# Mutations in an antibody Fv modelled against a DUF2493 domain-containing protein

Target, a DUF2493 domain-containing protein (residues given without a prefix): MKLLVCGGRDFMDRNIVFEVLDGVHAKRRIEVIIHGCARGADRLAGQWAKARGVLCAEVEAHWAAHGKGAGPRRNRAMLSLGPDGVVAFPGGDGTLNMIRIAEEAGIKVWLPCGMPEYKPTAPAGR

Starting Fv (heavy chain H: and light chain L:, each numbered sequentially): VH: QVQLQESGPGLVKPSQTLSLTCSFSGFSSPLFFEGIGWIRQPSGKGLEWLAHIYNHGGVYYNPSLKSRLTISKDTSKNQVSLKITSVTAADTAVYFCAHEFFFGAGFDYWGQGTLVTVSS VL: DIQMTQSTSSLSASVGDRVTITCRASQSIGDYLNWYQQKPGKAVKLLIYYASNLDSGVPSRFSGSGSGTDYTLTISSLQQEDFATYFCQQDLGNSATFGQGTKLEIK

The predicted pose of the binder on its target:
């Protein structure tokens, strides 16, 4: 399974990231972690992959070249790698963008810690 | 090791609020509970998903029933509760709680179910 | 809303038969489909998750296949203990939905 991991740059709970990814890995083997090279959730997912001998595919945002558009461009590039699913840890607008475009692409998004600002489908027709 | 057990009133009168509790044990970590869902089955009928709560408080409801449903958790007691308001005979069913480990894993542990009858 | 349809409500079969149970989704669900077994007086049991993965402890005679909107559960050689009701369930959306169930009966 190719698993995209995203979340906030201030999400620093290593134990949560490792427990979640260990749980996923035990039920369905993770062959590649895809992440966006940010601090926080992305870095922790990379550390998990290193600790478990799992491959990483890292997609860096180029802020100098694209300004505010660098995050969304990086997020769409990660989708072009063909992830089988997305795990999203709590985060801000960049994480919400990743969730939204993954759902638009028909890719399952899992929110192990929730996301209070995000309502992926409104009840009764949205 | 992992166990889920439903408890409920058995008999409820029409128009009252049905309250159900799922008690769970045998989990070694708070994150082991990725979500608890409620599913019901009227006699001789199929399974109907009602609601789901994730460990960190995200909630989802069956859209056709959402106005009548409230799911909540009490982490200090390892319990998840479901309330259904304004019950009718159509709410007579066996009620199950079930655990979902992660996305795409399905409901991997189920309780035995508790029968609730709505009758005057 | 993703609707799950099991067009066959009941099947009759004999021990040793190969049995196929089908399930159709109202839209593509990306293999986010699970199969469950229910017997009277017993807890519901997960058999297959993500279309084709056997849950732990499930006998190898059970298999899942399909993609997109069309999925199947196959029992390669039916055993006495396999007479039960089988449900599919989609796991893509924000609301889990079950098929109506297929009851497998002794012929």
């Amino acid at each position: 399974m190719k698993l995209l991991v995203c979340g906030g740059r201030d999400f620093m709970d290593r134990n949560i990231v490792f427990e979640v990814l260990d749980g996923v890995h035990a039920k369905r083997r993770i062959e590649v972690i895809i992440h966006g090279c940010a601090r926080g959730a992305d870095r922790l997912a990379g550390q998990w992959a290193k600790a478990r001998g799992v491959l990483c595919a890292e997609v860096e945002a180029h802020w100098a070249a694209h300004g505010k558009g660098a995050g969304p461009r990086r997020n769409r590039a990660m989708l072009s790698l063909g992830p089988d699913g997305v795990v999203a840890f709590p985060g801000g607008d960049g994480t919400l963008n990743m969730i939204r475009i993954a759902e638009e692409a028909g890719i399952k998004v899992w929110l192990p810690c929730g996301m209070p600002e995000y309502k992926p489908t409104a009840p009764a027709g949205r | 090791q992992v166990q889920l057990q439903e408890s409920g009133p058995g008999l409820v009168k029409p128009s009252q609020t049905l309250s159900l509790t799922c008690s769970f044990s045998g989990f070694s970590s708070p994150l082991f509970f990725e979500g608890i869902g409620w599913i019901r089955q009227p006699s001789g009928k199929g399974l109907e998903w009602l609601a789901h709560i994730y460990n960190h408080g995200g909630v989802y409801y069956n859209p056709s029933l959402k106005s009548r449903l409230t799911i909540s958790k009490d982490t200090s007691k390892n319990q998840v509760s479901l309330k259904i308001t304004s019950v009718t005979a159509a709410d007579t069913a066996v009620y199950f709680c079930a655990h979902e480990f992660f996305f795409g894993a399905g409901f991997d542990y189920w309780g035995q179910g508790t029968l609730v009858t709505v009758s005057s | 809303d993703i609707q799950m349809t099991q067009s066959t409500s009941s099947l009759s079969a004999s021990v040793g038969d190969r049995v196929t149970i089908t399930c159709r989704a109202s839209q593509s669900i990306g293999d986010y489909l699970n199969w469950y077994q229910q017997k009277p007086g017993k807890a519901v049991k997960l058999l297959i998750y993500y279309a084709s993965n056997l849950d732990s402890g499930v006998p190898s005679r059970f298999s899942g296949s399909g993609s997109g909107t069309d999925y199947t559960l196959t029992i390669s050689s039916l055993q006495q203990e396999d007479f039960a009701t089988y449900f599919c369930q989609q796991d893509l959306g924000n609301s889990a939905t079950f098929g109506q169930g297929t009851k497998l009966e002794i012929k």

All structures and binding outcomes here were computed predictions of the interface, and none was checked by experiment.

## H: phenylalanine 103 to valine

The mutant with valine at H:103, in CDR-H3, was predicted to bind worse than the starting Fv, which remained the parent. The mutation replaced an aromatic ring with a short, branched side chain. Neither design could be placed reliably on the target, so contacts could not explain the difference.

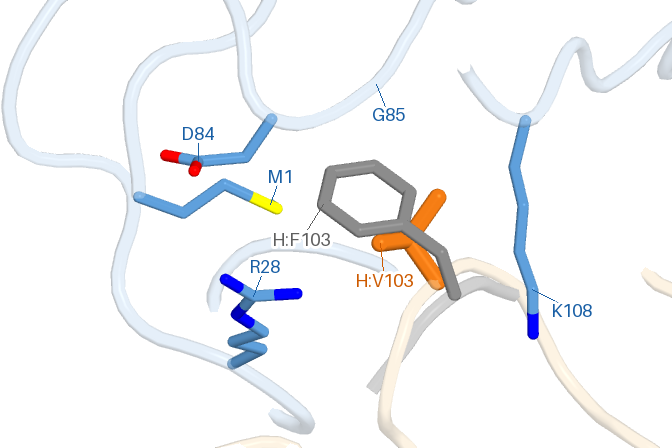
H: phenylalanine 103 (gray, overlaid on the mutant's pose) to valine (orange), with target Met1, Arg28, Asp84, Gly85 and Lys108 (blue). Each close-up shows one of several predicted models, with close polar atoms joined by dashes; the text counts only contacts that most of the models share.

## H: tyrosine 54 to threonine

With threonine at H:54, in CDR-H2, the modelled interface improved, and this mutant became the parent. Unlike the starting Fv, it adopted a well-defined pose, in which H:Thr54 hydrogen-bonded to the backbone of target Pro112. Threonine's hydroxyl lies close to the main chain, which may have let CDR-H2 approach this target loop more closely than tyrosine allowed.

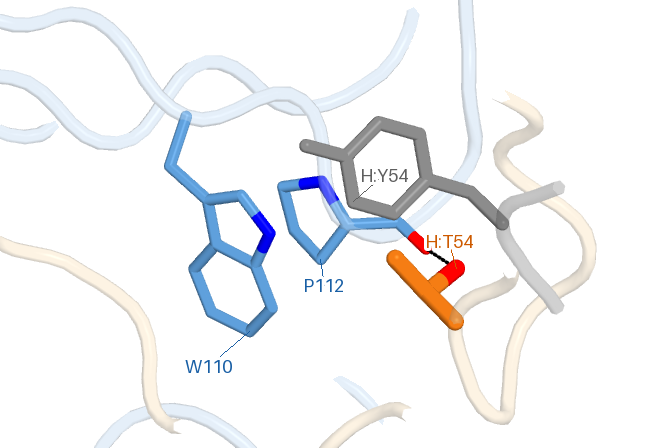
H: tyrosine 54 to threonine, with target Trp110 and Pro112.

## H: phenylalanine 103 to leucine

Leucine at H:103 left predicted binding about the same, and the parent was kept. H:Phe103 had rested against target Leu3, Val24, Gly85, Val86, Val87 and Trp110, with a backbone hydrogen bond to Arg28. Leucine contacted Met1 instead. The contacts did not explain why leaving this hydrophobic patch cost so little.

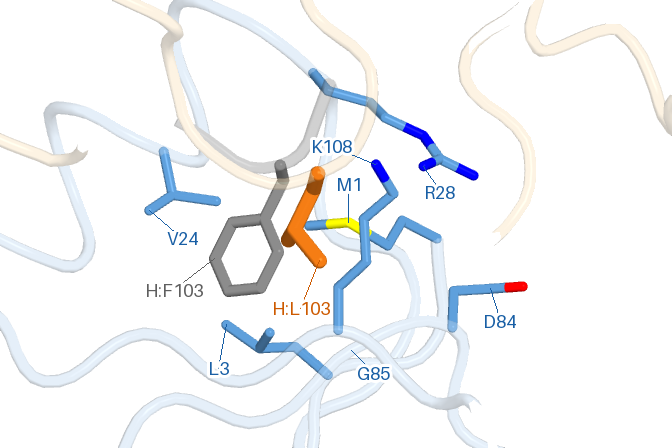
H: phenylalanine 103 to leucine, with target Met1, Leu3, Val24, Arg28 and Gly85.

## H: glutamate 34 to alanine

The alanine mutant at H:34, in CDR-H1, ranked higher and became the parent. Glutamate had only grazed target Gly23, and alanine made no lasting contact. Elsewhere, H:Phe103 reached Met1 and L:Tyr32 gained a hydrogen bond to Arg28, while target Lys27 lost its salt bridge to H:Asp108 and its packing with L:Tyr49. The benefit plausibly came from removing a carboxylate that had no charged partner on the target.

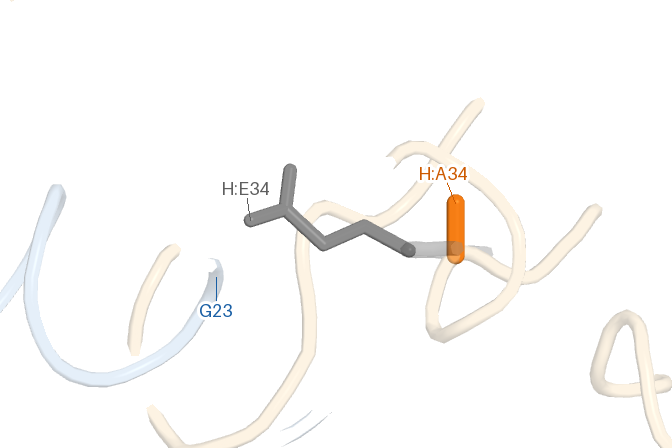
H: glutamate 34 to alanine, with target Gly23.

## H: phenylalanine 101 to tyrosine and H: phenylalanine 103 to histidine

This CDR-H3 double mutant was far less likely to bind, by the model, and was discarded. In the parent, H:Phe101 lay against target Lys27, and H:Phe103 against Met1, Leu3, Gly85, Lys108 and Trp110. The mutant had no dependable placement. More polar rings may have suited this largely nonpolar packing poorly, although neither mutation was tested alone.

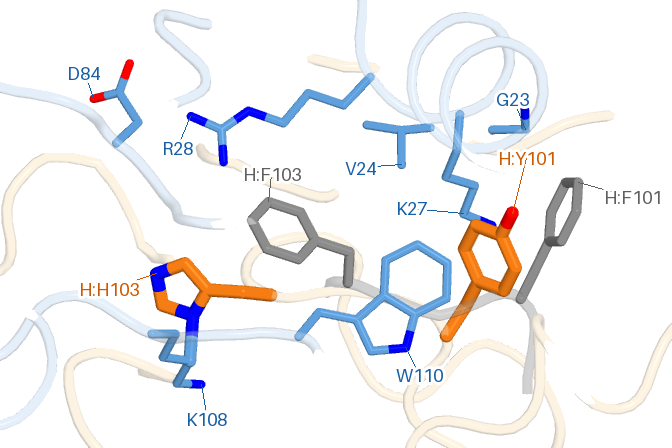
H: phenylalanine 101 to tyrosine and H: phenylalanine 103 to histidine, with target Val24, Lys27, Arg28, Lys108 and Trp110.

## L: aspartate 91 to isoleucine

Isoleucine at L:91, in CDR-L3, made the modelled interface deteriorate sharply and was not kept. L:Asp91 had held target Lys108 through both a salt bridge and a backbone hydrogen bond, whereas the mutant's pose was uncertain. Isoleucine cannot pair with lysine's positive charge, suggesting that the salt bridge had helped to orient this parent.

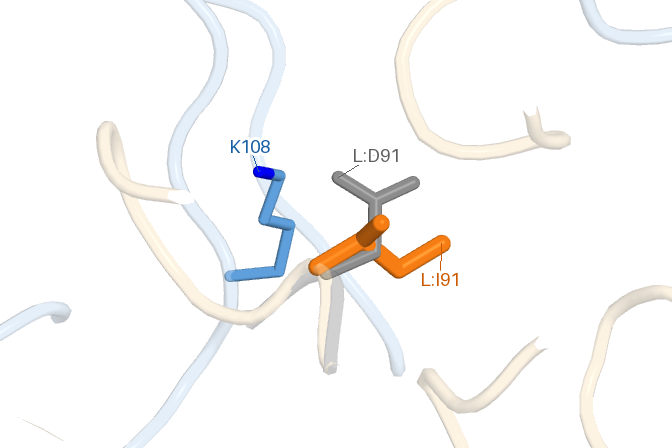
L: aspartate 91 to isoleucine, overlaid on the parent's pose, with target Lys108.

## H: phenylalanine 103 to isoleucine

The isoleucine mutant at H:103 ranked about level with the parent and did not replace it. Isoleucine retained target Met1 and Lys108 but gave up Leu3, Gly85 and Trp110. H:Phe33 also left Trp110, and L:Tyr50 lost its hydrogen bond to Arg28. These losses may have been offset as H:Phe101 reached Val24 and target Lys27 regained its salt bridge to H:Asp108 and its packing with L:Tyr49.

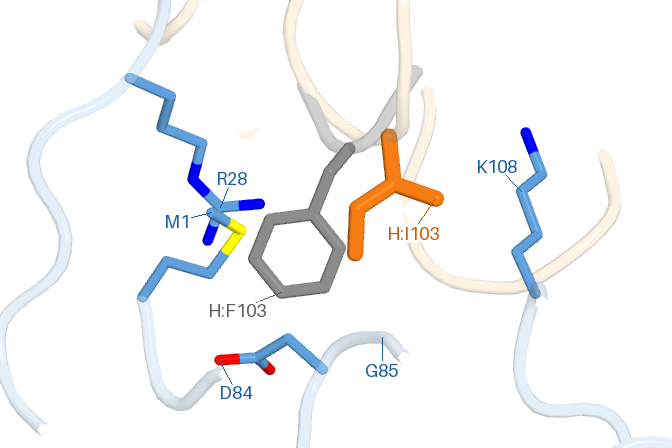
H: phenylalanine 103 to isoleucine, with the parent overlaid on the mutant's pose, beside target Met1, Arg28, Gly85 and Lys108.

## H: phenylalanine 32 to asparagine, H: tyrosine 60 to leucine and H: alanine 105 to arginine

This mutant, altered in each heavy-chain CDR, was predicted to bind worse and was set aside. Neither residue at H:32 engaged the target consistently. H:Leu60 lost the hydrogen bond that tyrosine had made to the Leu111 backbone. H:Ala105 had nestled against target Lys27, whereas arginine only brushed it, perhaps because like charges repel. The hydrogen bonds from L:Tyr32 and L:Tyr50 to Arg28 also disappeared, as did the contact of L:Leu92 with Lys108. No single mutation could be blamed.

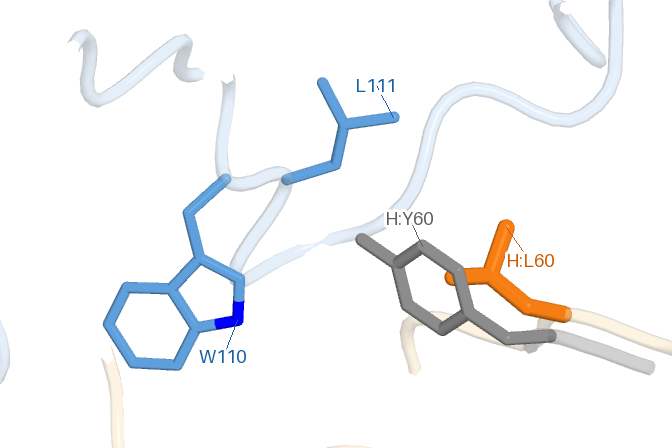
H: tyrosine 60 to leucine, with target Trp110 and Leu111.

## H: glycine 57 to leucine and L: tyrosine 49 to phenylalanine

The double mutant ranked lower, leaving the parent unchanged. H:Gly57, in CDR-H2, had skimmed target Pro112 and Cys113, while leucine found no stable contact. In the framework, L:Phe49 leaned on Lys27 but lacked tyrosine's hydrogen bond to its backbone. The pose shifted, breaking the hydrogen bonds from H:Tyr60 to Leu111 and from L:Tyr32 to Arg28. The added bulk, the missing hydroxyl or both could have been responsible.

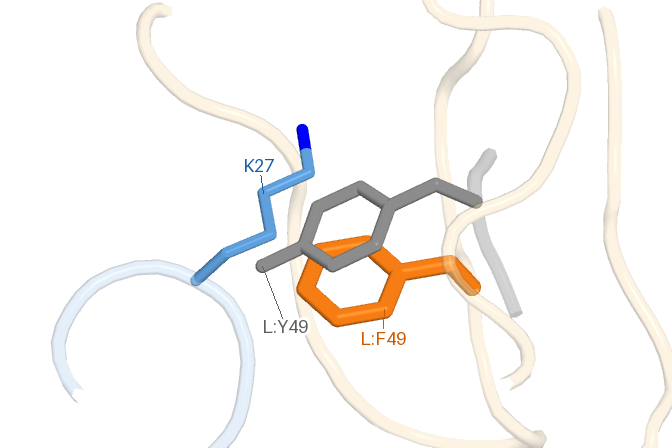
L: tyrosine 49 to phenylalanine, with target Lys27.

## H: phenylalanine 103 to leucine, L: glycine 30 to asparagine and L: glycine 93 to isoleucine

Together these mutations improved the modelled interface, and all were carried forward. H:Leu103 sat against target Val24, Lys108 and Trp110, with a backbone hydrogen bond to Arg28. In CDR-L1, L:Asn30 hydrogen-bonded to the Gly106 backbone, where glycine had made no lasting contact. L:Ile93, like glycine before it, only grazed Lys108, and it also brushed Pro123. Neighbouring L:Asn94 gained hydrogen bonds to Lys108 and Tyr118, while L:Tyr32 and L:Tyr50 lost theirs to Arg28. Leucine alone had been neutral in an earlier parent, which hinted at a light-chain contribution without isolating it.

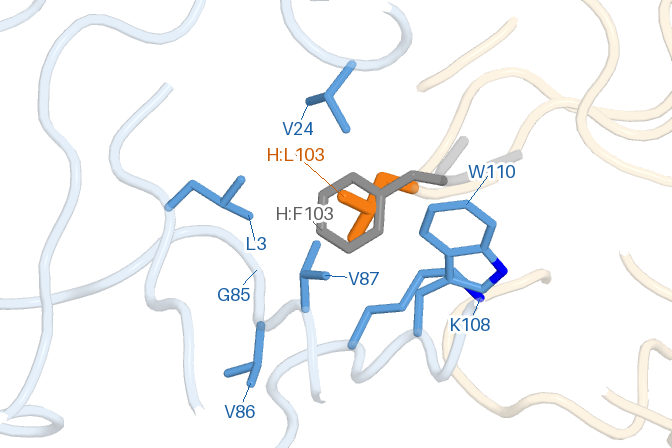
H: phenylalanine 103 to leucine, with target Leu3, Val24, Gly85, Lys108 and Trp110.

## L: serine 95 to leucine

Predicted binding was essentially unchanged by leucine at L:95, in CDR-L3, and serine was retained. Serine had made no persistent contact, whereas leucine reached target Pro120. This nonpolar contact, outside the main site, apparently added little.

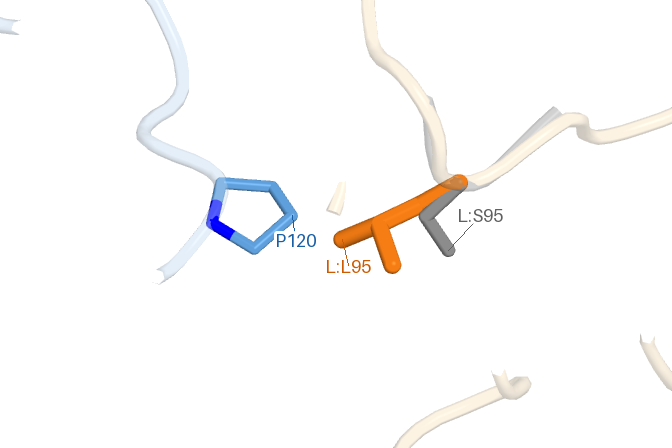
L: serine 95 to leucine, with target Pro120.

## L: asparagine 30 to isoleucine

The isoleucine mutant at L:30 was predicted to bind far worse and was dropped. The hydrogen bond to the target Gly106 backbone vanished, with no steady contact in its place. The Fv shifted, H:His56 left Cys113, and the hydrogen bonds from L:Tyr32 to the Asp84 backbone and from L:Asn94 to Lys108 broke. Asparagine's amide therefore seemed to help anchor this pose in a way that a hydrocarbon side chain could not.

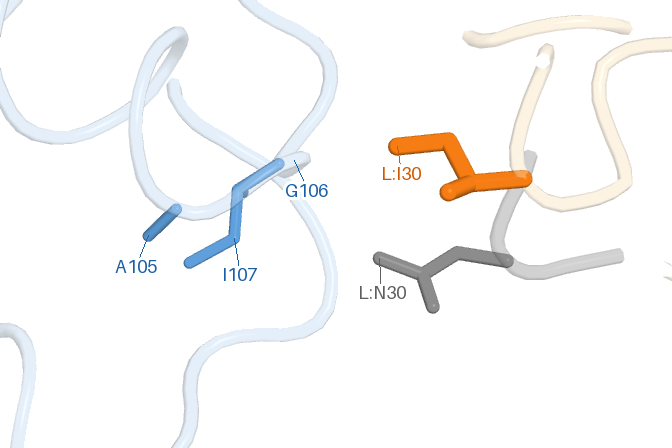
L: asparagine 30 to isoleucine, with target Ala105, Gly106 and Ile107.

## H: proline 30 to lysine and H: alanine 105 to glycine

By the model, this mutant was more likely to bind, and it became the parent. Neither residue at H:30 held a target contact, and H:Gly105 met Lys27 more lightly than alanine had. However, H:Phe32 gained packing against target Val20. Removing proline and introducing glycine both free the backbone, which may have let CDR-H1 and CDR-H3 settle against the target helix. Their separate effects were not resolved.

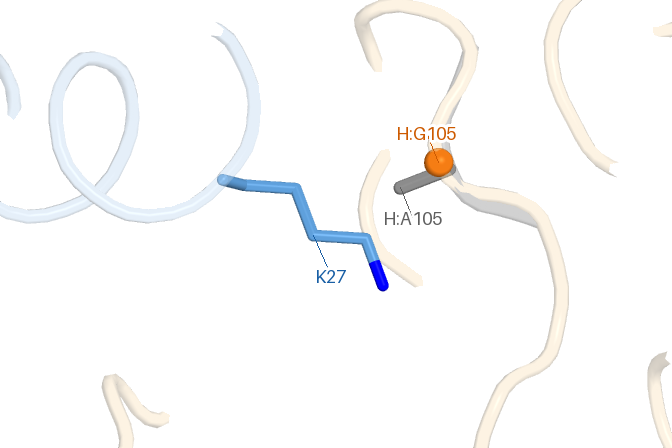
H: alanine 105 to glycine, with target Lys27.

## H: phenylalanine 32 to tyrosine

With tyrosine at H:32, the mutant ranked about the same and was not adopted. The ring stayed against target Glu19 and Gly23 but lost Val20 and Trp110. New hydrogen bonds, between the H:His56 and Pro112 backbones and from L:Asn94 to the Val109 backbone, may have compensated.

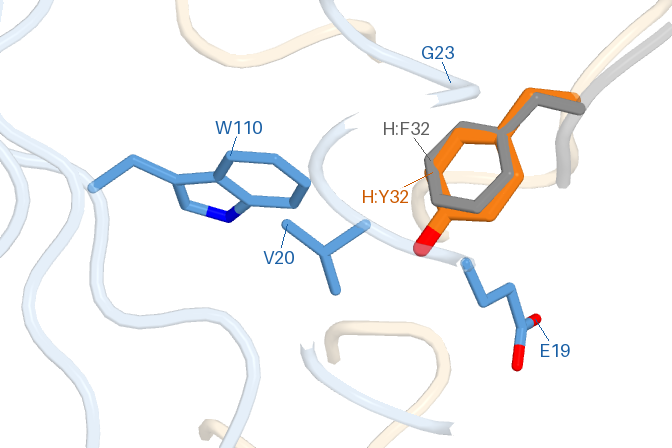
H: phenylalanine 32 to tyrosine, with target Glu19, Val20, Gly23 and Trp110.

## H: phenylalanine 101 to glutamate and L: leucine 92 to arginine

The modelled interface deteriorated greatly with this pair, and the parent stood. H:Phe101 had covered target Gly23, Val24 and Lys27, whereas glutamate kept only Lys27. L:Arg92 exchanged leucine's packing against Lys108 for contact with Gly106, including a hydrogen bond to its backbone. H:Phe32 also left Glu19, H:Asp108 lost its salt bridge to Lys27, and L:Asn94 lost its hydrogen bond to Tyr118. Charged side chains probably substituted poorly for nonpolar packing, though either mutation could have dominated.

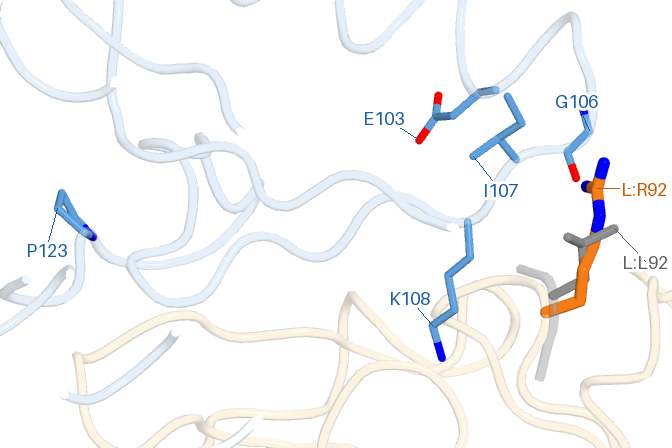
L: leucine 92 to arginine, with target Glu103, Gly106, Ile107, Lys108 and Pro123.

## The accumulated mutations

The best design ranked far higher than the starting Fv and had a confidently predicted interface. It carried H:Lys30, H:Ala34, H:Thr54, H:Leu103, H:Gly105, L:Asn30 and L:Ile93.

Its sequence was: VH: QVQLQESGPGLVKPSQTLSLTCSFSGFSSKLFFAGIGWIRQPSGKGLEWLAHITNHGGVYYNPSLKSRLTISKDTSKNQVSLKITSVTAADTAVYFCAHEFFLGGGFDYWGQGTLVTVSS VL: DIQMTQSTSSLSASVGDRVTITCRASQSINDYLNWYQQKPGKAVKLLIYYASNLDSGVPSRFSGSGSGTDYTLTISSLQQEDFATYFCQQDLINSATFGQGTKLEIK

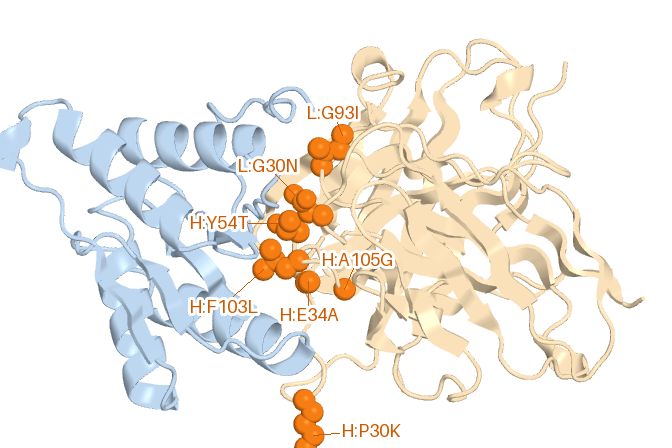
The final complex, with the target pale blue, the Fv pale orange and side chains that differ from the start as orange spheres.

The predictions favored nonpolar cover for target Trp110 and the helix face bearing Val20, Gly23 and Val24. Aromatic H:Phe32, H:Phe101 and H:Phe102 supplied it, along with small H:Ala34 and a sizeable hydrophobic residue at H:103, where leucine and isoleucine each ranked about level with phenylalanine.

Around this patch, the model favored hydrogen bonds to the target backbone: from compact H:Thr54 and L:Asn30 to Pro112 and Gly106, and from H:Tyr60 and L:Tyr32 to Leu111 and Asp84. The target's lysines took both polar partners and packing. Lys27 formed salt bridges with H:Asp108 and L:Asp55 and lay against L:Tyr49, while Lys108 hydrogen-bonded to L:Asp91 and L:Asn94 and lay against L:Leu92.

The predictions disfavored glutamate at H:34, a bulky ring at H:54, isoleucine in place of L:Asn30 or L:Asp91 and, in the starting Fv, valine at H:103. Less certainly, because they were tested only in combinations, more polar or charged residues at H:101, H:103, H:105 and L:92 were also disfavored, as was losing the tyrosine at H:60 or L:49.